The target is peptidyl-prolyl cis-trans isomerase, and the binder is a nanobody.

Target sequence: MADTQAILKTNRGDITINLFPDHAPETVDNFTGLAEGTKSYDAGNGRTGPFYDGLGFHRVISGFMIQGGCPLGTGTGGPGYTFKDEVNSGLVFDKPYLLAMANAGPGTNGSQFFITVGATSWLNGKHTIFGEVADQAGRDVVDAIATTATGPGDRPVEPVVIESVQVVR
Starting binder sequence: QVQLQESGGGLVQAGGSLRLSCAVSGITVSSADMYWYRQAPGKQRELVAIIDTDGETYYADSAKGRFTISRDNTKNTVYLQMDNLKPEDTAVYYCNADFMLLSYWGQGTQVTVSS

The predicted pose of the binder on its target:
Amino acid sequence: MADTQAILKTNRGDITINLFPDHAPETVDNFTGLAEGTKSYDAGNGRTGPFYDGLGFHRVISGFMIQGGCPLGTGTGGPGYTFKDEVNSGLVFDKPYLLAMANAGPGTNGSQFFITVGATSWLNGKHTIFGEVADQAGRDVVDAIATTATGPGDRPVEPVVIESVQVVR
Amino acid sequence: QVQLQESGGGLVQAGGSLRLSCAVSGITVSSADMYWYRQAPGKQRELVAIIDTDGETYYADSAKGRFTISRDNTKNTVYLQMDNLKPEDTAVYYCNADFMLLSYWGQGTQVTVSS
């Protein structure tokens, strides 16, 4: 079976991600369905079509992670539903460049996700890991985003925008 | 309104100790993952220590064995005990709360370690 990938095409460069459908099947299905606009959602703002197009990395913390996928750009939004954690896969936050779901506690996954830039073992068992950055070019883009200048709320001073997400099967 | 206020910084000789405090209002410290970060001049901000909602603690390699994060739920305050301080620990230290998908920062407190 060919590996499923997502290519986040950003205004700072492309980030190619290997997705883990065997470890986090519901999460990968949610992410790819939102990305392609094939999953029904209610973002509370009239958004339709590919969910992540035009959204950004709105919360960036150097040495920790970059977080995006909020349809409101504030960190408070999601797709109008929540779903379960997939944290019993054996995956742990033992290396950087893992893709995981942001949440507001157990079982509150929606659309927001983050990519780590260091080991973050205190997150083990609390966030579904569902992918990893596939290559050095993508890791360099993530690092550049993670060190961008930020203002209040860890928001990039210059917006970091996900222009589109291409799912490769 | 969530507010974090650091205190306890200052000038100290190498080998000395300081205890930083982070007084928190607007949220309960046990409801958030609480962090200490530091930033030296000309360097990126770096993680120092975490205490999570379960009370479990985690430390950066540079802090292990010398620094201890703790919290006092009755005072709604997070602490960073820093022992055996080195000139390399000179930085502004920031308290941070991660609560309900949002990040809150204090203004920072300066720690200066002289040789």
């Amino acid at each position: 079976m060919a590996d499923t990938q997502a290519i986040l095409k950003t205004n700072r460069g492309d980030i190619t991600i290997n997705l883990f459908p065997d470890h986090a099947p519901e999460t990968v299905d949610n992410f790819t369905g939102l990305a392609e606009g094939t999953k029904s959602y209610d973002a509370g703002n009239g958004r339709t079509g590919p969910f992540y197009d035009g959204l950004g990395f709105h919360r960036v913390i150097s040495g920790f992670m970059i977080q995006g996928g909020c349809p409101l750009g504030t960190g408070t939004g999601g797709p109008g539903y929540t779903f379960k954690d997939e944290v019993n896969s054996g995956l742990v936050f033992d290396k950087p460049y893992l893709l995981a779901m942001a949440n507001a506690g157990p079982g509150t996954n929606g659309s927001q996700f983050f990519i780590t830039v260091g080991a973050t073992s205190w997150l083990n068992g609390k966030h579904t890991i569902f992918g990893e950055v596939a290559d050095q070019a993508g890791r360099d883009v993530v690092d550049a985003i993670a060190t961008t200048a930020t203002g209040p709320g860890d928001r990039p001073v210059e917006p970091v925008v996900i222009e589109s997400v291409q799912v490769v099967r | 309104q969530v507010q974090l206020q650091e205190s306890g910084g200052g000038l100290v000789q190498a080998g000395g100790s300081l205890r930083l405090s982070c007084a928190v209002s607007g949220i309960t410290v046990s409801s958030a993952d609480m962090y200490w970060y530091r930033q030296a001049p000309g360097k990126q901000r770096e993680l120092v220590a975490i205490i999570d909602t379960d009370g479990e603690t985690y430390y950066a390699d540079s802090a292990k064995g010398r620094f201890t994060i703790s919290r006092d739920n009755t005072k709604n305050t997070v602490y960073l005990q820093m022992d055996n301080l080195k000139p390399e620990d000179t930085a502004v230290y920031y308290c941070n709360a991660d609560f309900m998908l949002l990040s809150y920062w204090g203004q920072g407190t300066q720690v200066t370690v002289s040789s």

The structures below are models, and every effect on binding is a computational call, taken from how a structure prediction model scored the interface rather than from any measurement.

Trial 1 makes Tyr58Ala + Leu101Ile in the starting design. It seems that this variant binds the target less strongly than the best design so far, by the prediction. Tyr58, in CDR2, packs against the target's Trp122, while Leu101, in CDR3, lies against the target's Ala102, Asn103 and Ala104. The model does not settle on a placement for the variant, so its new contacts cannot be read. The loss of an aromatic ring facing Trp122 may contribute, but the changes are not separated. The starting design stays the best.

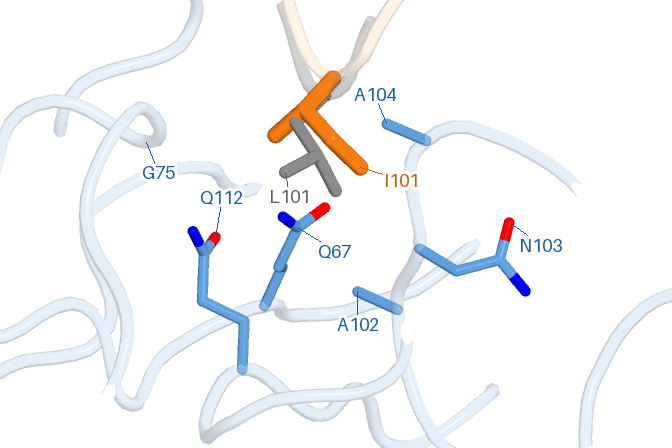
Close-up of Leu101Ile, with the old side chain in gray, the new one in orange and the target's Gln67, Gly75, Ala102, Asn103, Ala104 and Gln112 in blue; the variant is laid onto the earlier design's pose. Each close-up shows one of several predicted models, with close polar atoms joined by dashes; the text goes by what most predictions agree on, which may be fewer bonds.

Trial 2 makes Tyr35Thr + Leu101Ile. Placed in the best design so far, this pair is predicted to shift binding to the target unfavorably, and by a large margin. Tyr35, in CDR1, packs on the target's Phe64 and Trp122 and hydrogen-bonds to Trp122. Again no reliable placement emerges for either new side chain. Threonine is polar but much smaller and has no ring, so it probably cannot replace tyrosine's packing. Leu101Ile is also present, so the loss cannot be assigned to Tyr35Thr alone. Neither change is kept.

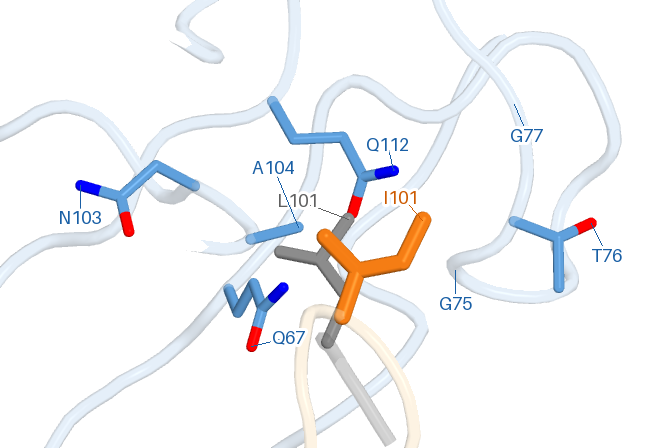
Close-up of Leu101Ile, with the target's Gln67, Gly75, Thr76, Gly77, Asn103, Ala104 and Gln112.

Trial 3 makes Tyr58Leu + Leu101Ile. If we introduce this pair, what we will see, according to the prediction, is much looser binding. The binder's position 58 again loses the ring that packs on the target's Trp122, and the model again gives no dependable view of the new contacts. Leucine is greasy and fairly large but not aromatic, which may matter beside a tryptophan. Yet with the same Leu101Ile partner, leucine fares worse here than the smaller alanine, and nothing in the contacts explains that. The starting design remains the best.

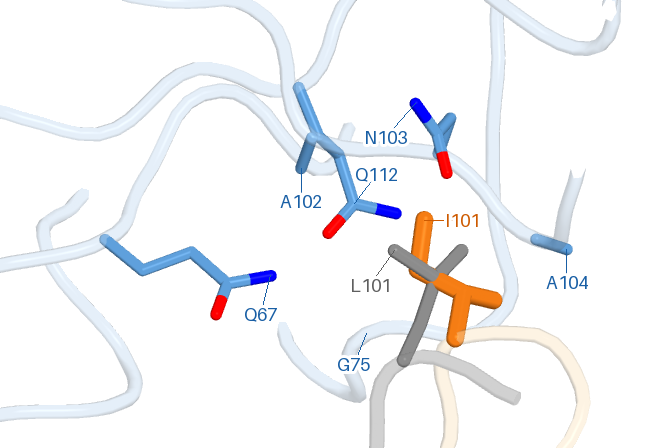
Close-up of Leu101Ile, with the target's Gln67, Gly75, Ala102, Asn103, Ala104 and Gln112.

Trial 4 makes Asp52Ile + Met100Lys. Predicted binding with this pair improves. In CDR2, Asp52 forms a salt bridge with the target's Lys126, whereas Ile52 packs on Trp122. In CDR3, Met100 has only marginal contact with the target's Ala104, and Lys100 packs against it. The binder's Asp33 now takes up a salt bridge with Lys126. A plausible reading is that the interface gains nonpolar packing on Trp122 while Lys126 keeps an acidic partner, though the share owed to each change is unknown. Both are carried forward.

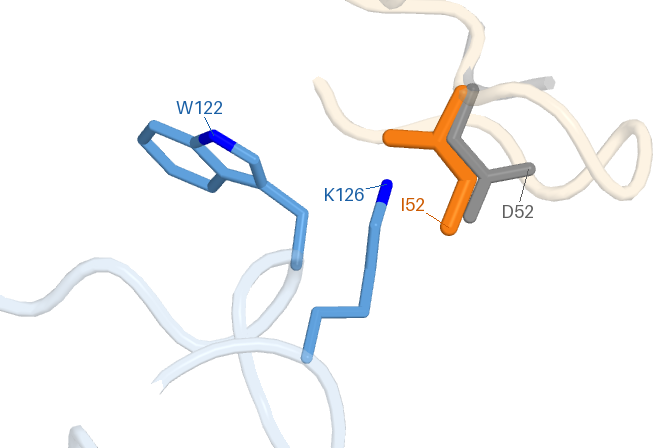
Close-up of Asp52Ile, with the target's Trp122 and Lys126.

Trial 5 makes Ile50Leu alone. Once this change is made, the interaction with the target is predicted to be undermined. Ile50, in CDR2, packs on the target's Trp122, and so does Leu50. What disappears is elsewhere: the binder's Tyr35 no longer packs on the target's Phe64. The two side chains match in size and polarity, so the difference probably lies in their shape. As the only change, Ile50Leu accounts for the whole effect. Ile50 stays.

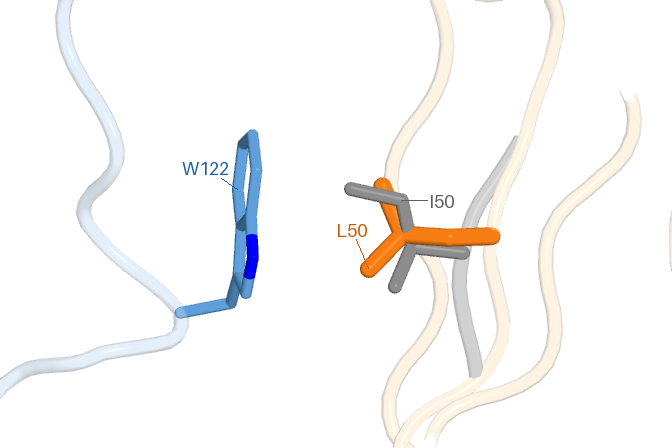
Close-up of Ile50Leu, with the target's Trp122.

Trial 6 makes Asp98Gln + Leu101Lys, both in CDR3. Probably, this pair leaves the binder binding the target far less tightly, as the model sees it. Asp98 holds a salt bridge with the target's Arg59, and Gln98 offers only a hydrogen bond. Lys101 still packs on Asn103 and Ala104 and gains a hydrogen bond from its backbone to Arg59, but gives up Ala102 and Gln112. Tyr35 also loses Phe64, and Leu102 loses Thr76. Swapping a charged partner of Arg59 for a neutral one likely hurts, although Leu101Lys may share the blame. Neither change is kept.

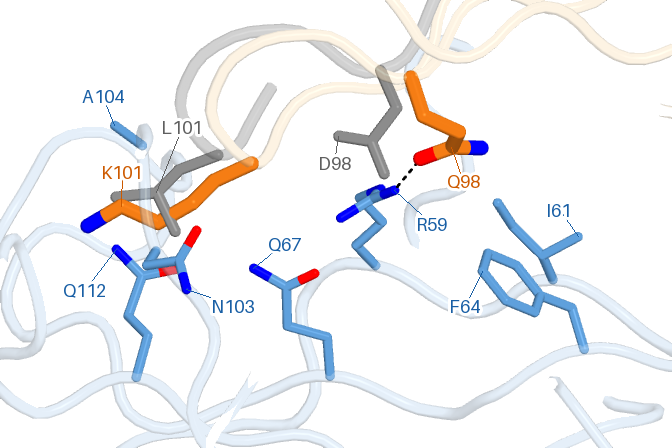
Close-up of Leu101Lys and Asp98Gln, with the target's Arg59, Ile61, Phe64, Gln67, Asn103, Ala104 and Gln112.

Trial 7 makes Asp33Phe + Tyr58Phe. It seems that this variant binds the target more strongly than the best design so far, again by prediction. Asp33, in CDR1, gives up its salt bridge with the target's Lys126, and Phe33 packs on Trp122 and Leu123 instead. At position 58, tyrosine touches Ser121 and Trp122, while phenylalanine keeps only Trp122. Added aromatic packing at position 33 may outweigh the lost charge pair, but the changes are tested only together. Both are carried forward.

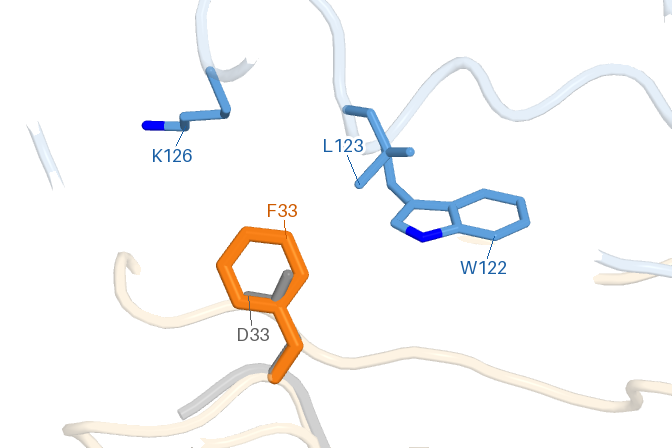
Close-up of Asp33Phe, with the target's Trp122, Leu123 and Lys126.

Trial 8 makes Ser103Gly alone. Placed in the best design so far, this change is predicted to shift binding to the target favorably. Ser103, in CDR3, packs on the target's Arg59 and hydrogen-bonds to Asp154. Gly103, with no side chain, makes only slight contact with Arg59 and loses the hydrogen bond. The contacts alone would suggest the opposite outcome, so they do not explain the gain. The change is carried forward.

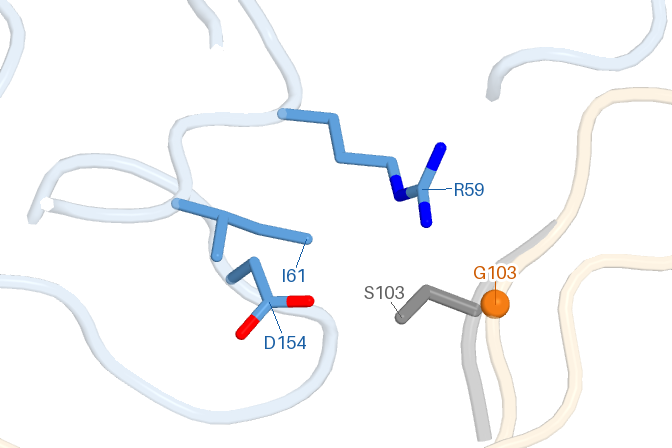
Close-up of Ser103Gly, with the target's Arg59, Ile61 and Asp154.

Trial 9 makes Ile52Tyr + Leu102His. If we introduce this pair, what we will see is much looser binding, at least in the model. Ile52, in CDR2, packs on the target's Trp122, and Leu102, in CDR3, packs on Gly75 and Thr76. Neither replacement receives a trustworthy placement. Histidine is more polar than leucine and may suit a packing role less well, but Ile52Tyr could be equally responsible. Ile52 and Leu102 stay.

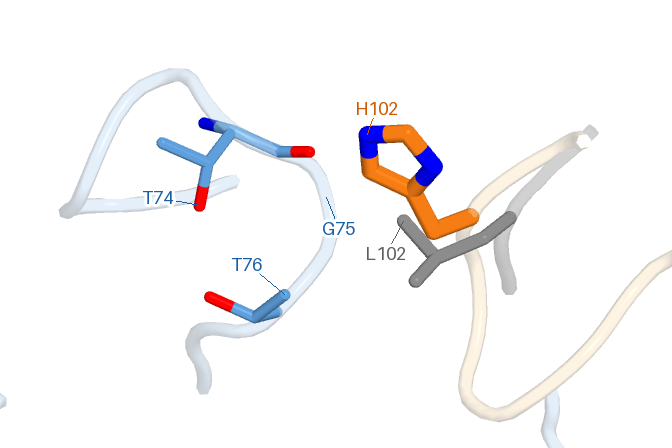
Close-up of Leu102His, with the target's Thr74, Gly75 and Thr76.

Trial 10 makes Phe99Tyr + Lys100Glu, both in CDR3. Predicted binding with this pair holds, at about the level of the best design so far. Neither Phe99 nor Tyr99 has a lasting contact with the target. Lys100 packs on the target's Ala104, and Glu100 does the same despite its opposite charge. Ala104 has an uncharged side chain, which may be why the sign of the charge matters little here. With no gain, the changes are not carried forward.

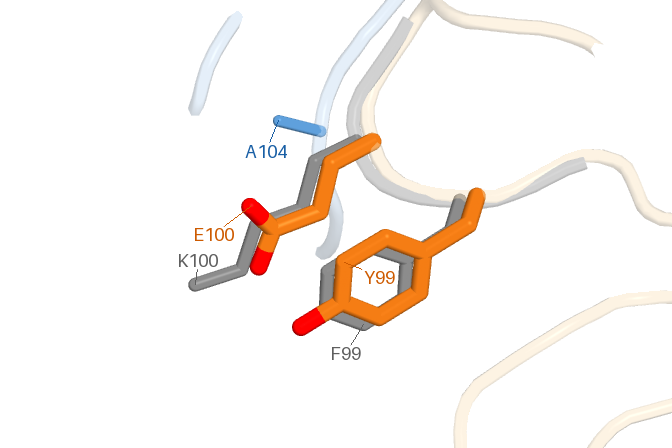
Close-up of Lys100Glu and Phe99Tyr, with the target's Ala104.

Trial 11 makes Phe99Tyr + Lys100Pro. Once this pair is made, the interaction with the target is predicted to be badly undermined. The model no longer places position 99 or 100 with confidence, so the fate of the packing on the target's Ala104 is unknown. Phe99Tyr also appears in trial 10, where binding holds, so the contrast points to proline rather than glutamate at position 100. Proline's rigid ring may not suit the loop there. Phe99 and Lys100 stay.

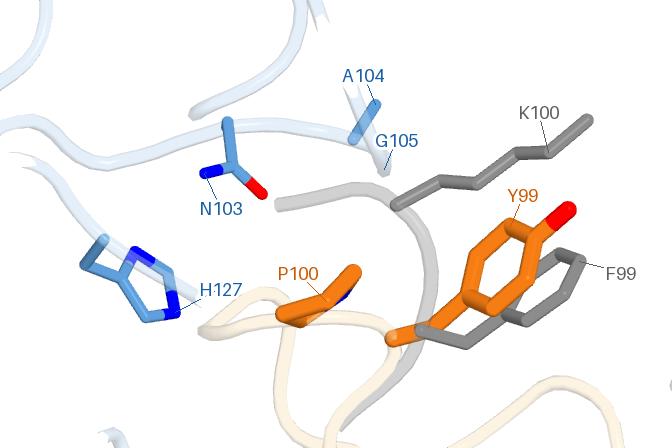
Close-up of Lys100Pro and Phe99Tyr, with the target's Asn103, Ala104, Gly105 and His127; the variant is laid onto the earlier design's pose.

Trial 12 makes Phe33Tyr + Leu101Arg. Probably, this pair leaves the binder binding the target more tightly, according to the model. Phe33 packs on the target's Trp122 and Leu123; Tyr33 keeps Leu123, trades Trp122 for His127 and hydrogen-bonds to His127. Leu101 packs on Ala102, Asn103, Ala104 and Gln112. Arg101 keeps all of these but Ala104, its side chain hydrogen-bonds to the backbone of Thr108, and its own backbone hydrogen-bonds to Gln67. The added polar contacts are a likely source of the gain, not divisible between the changes. Both are carried forward.

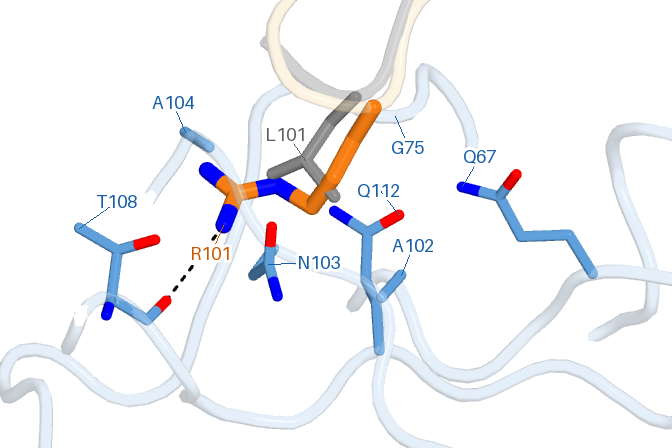
Close-up of Leu101Arg, with the target's Gln67, Gly75, Ala102, Asn103, Ala104, Thr108 and Gln112.

Trial 13 makes Asp98Gln + Arg101His. It seems that this variant binds the target far less strongly than the best design so far, by the prediction. Gln98 packs on the target's Arg59 but has no salt bridge with it. His101 keeps the backbone hydrogen bond to Gln67 and much of the packing, while its side chain bonds to the backbone of Asn103 instead of Thr108. Tyr33 gains Trp122 but loses its hydrogen bond to His127. The missing negative charge opposite Arg59 is a reasonable suspect, as in trial 6, though position 101 changes both times. Asp98 and Arg101 stay.

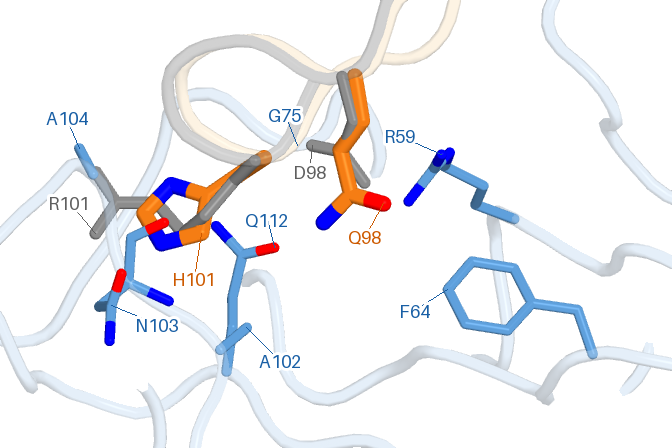
Close-up of Arg101His and Asp98Gln, with the target's Arg59, Phe64, Gly75, Ala102, Asn103, Ala104 and Gln112.

Trial 14 makes Lys100Glu + Arg101Leu. Placed in the best design so far, this pair is predicted to shift binding to the target unfavorably, and strongly so. Glu100 still packs on the target's Ala104. Leu101 keeps the packing on Ala102, Asn103 and Gln112 and the backbone hydrogen bond to Gln67, but cannot make arginine's side-chain hydrogen bond to Thr108. That loss fits the direction of the result, though hardly its size. Lys100 and Arg101 stay.

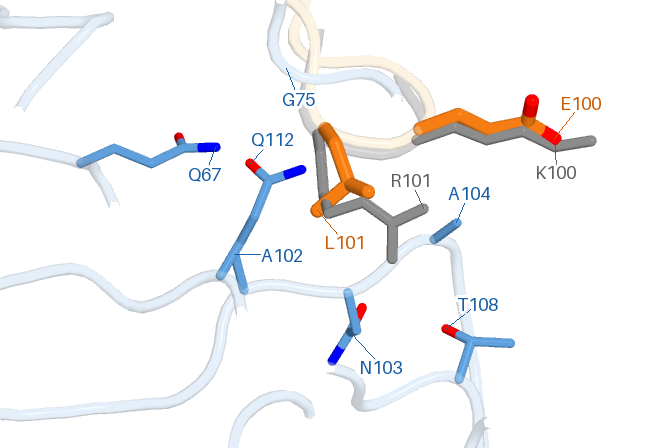
Close-up of Arg101Leu and Lys100Glu, with the target's Gln67, Gly75, Ala102, Asn103, Ala104, Thr108 and Gln112.

Trial 15 makes Ile50Phe + Phe58Met, both in CDR2. If we introduce this pair, what we will see, by prediction, is much looser binding. Ile50 and Phe58 both pack on the target's Trp122, and the model finds no settled position for their replacements. Methionine lacks the ring that position 58 has in every design carried forward, which may matter, but the bulkier phenylalanine at position 50 may be just as much at fault. Neither change is kept.

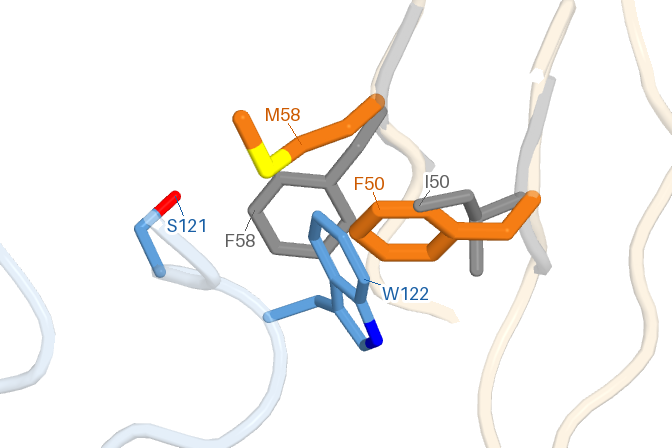
Close-up of Phe58Met and Ile50Phe, with the target's Ser121 and Trp122; the variant is laid onto the earlier design's pose.

The overall best is therefore the design reached in trial 12. Relative to the start it carries Asp33Tyr, Asp52Ile, Tyr58Phe, Met100Lys, Leu101Arg and Ser103Gly, and its predicted binding is far stronger.

Final binder sequence: QVQLQESGGGLVQAGGSLRLSCAVSGITVSSAYMYWYRQAPGKQRELVAIIITDGETFYADSAKGRFTISRDNTKNTVYLQMDNLKPEDTAVYYCNADFKRLGYWGQGTQVTVSS

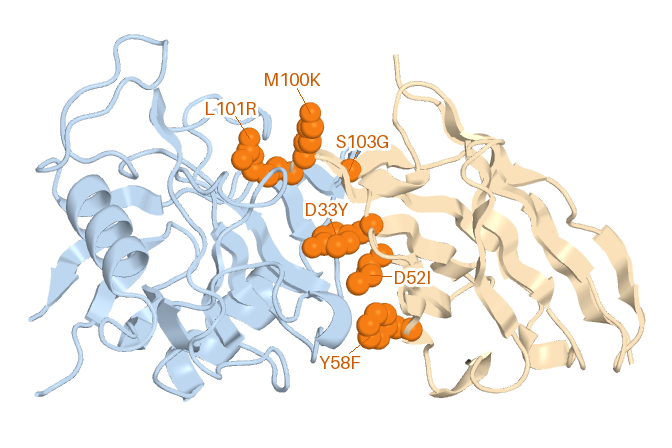
The whole final complex, with the target in pale blue, the binder in pale orange and the side chains that differ from the start as orange spheres.

For this target, the predictions favor a nonpolar, largely aromatic surface around Trp122, flanked by well-placed charges. In the final model, the binder's Tyr35, Leu47, Ile50, Ile52 and Phe58 all pack on Trp122. Position 58 appears to want an aromatic side chain: alanine, leucine and methionine all appear in weaker variants, though never alone. Position 50 favors isoleucine, since leucine alone weakens predicted binding. Isoleucine at position 52 and tyrosine at position 35 are also the better-supported choices, with less certainty because their alternatives come in pairs.

At position 33, first phenylalanine and then tyrosine arrive in improved pairs, and tyrosine can reach His127. Lys126 still has an acidic partner in the final model, the binder's Asp54. Asp98 is best kept as the salt-bridge partner of Arg59; glutamine there accompanies large losses, always alongside a change at position 101. That position favors arginine, which can pack and hydrogen-bond at once, while Leu102 suits the contact with Gly75 and Thr76.

Position 100 seems to accept either charge against Ala104, at least beside Tyr99, but proline is best avoided. Glycine at position 103 is favored on its own evidence, even though the contacts do not say why. Overall, the predictions advise against removing rings that face Trp122, neutralizing the charge opposite Arg59, or judging a change only by the contacts it adds or removes.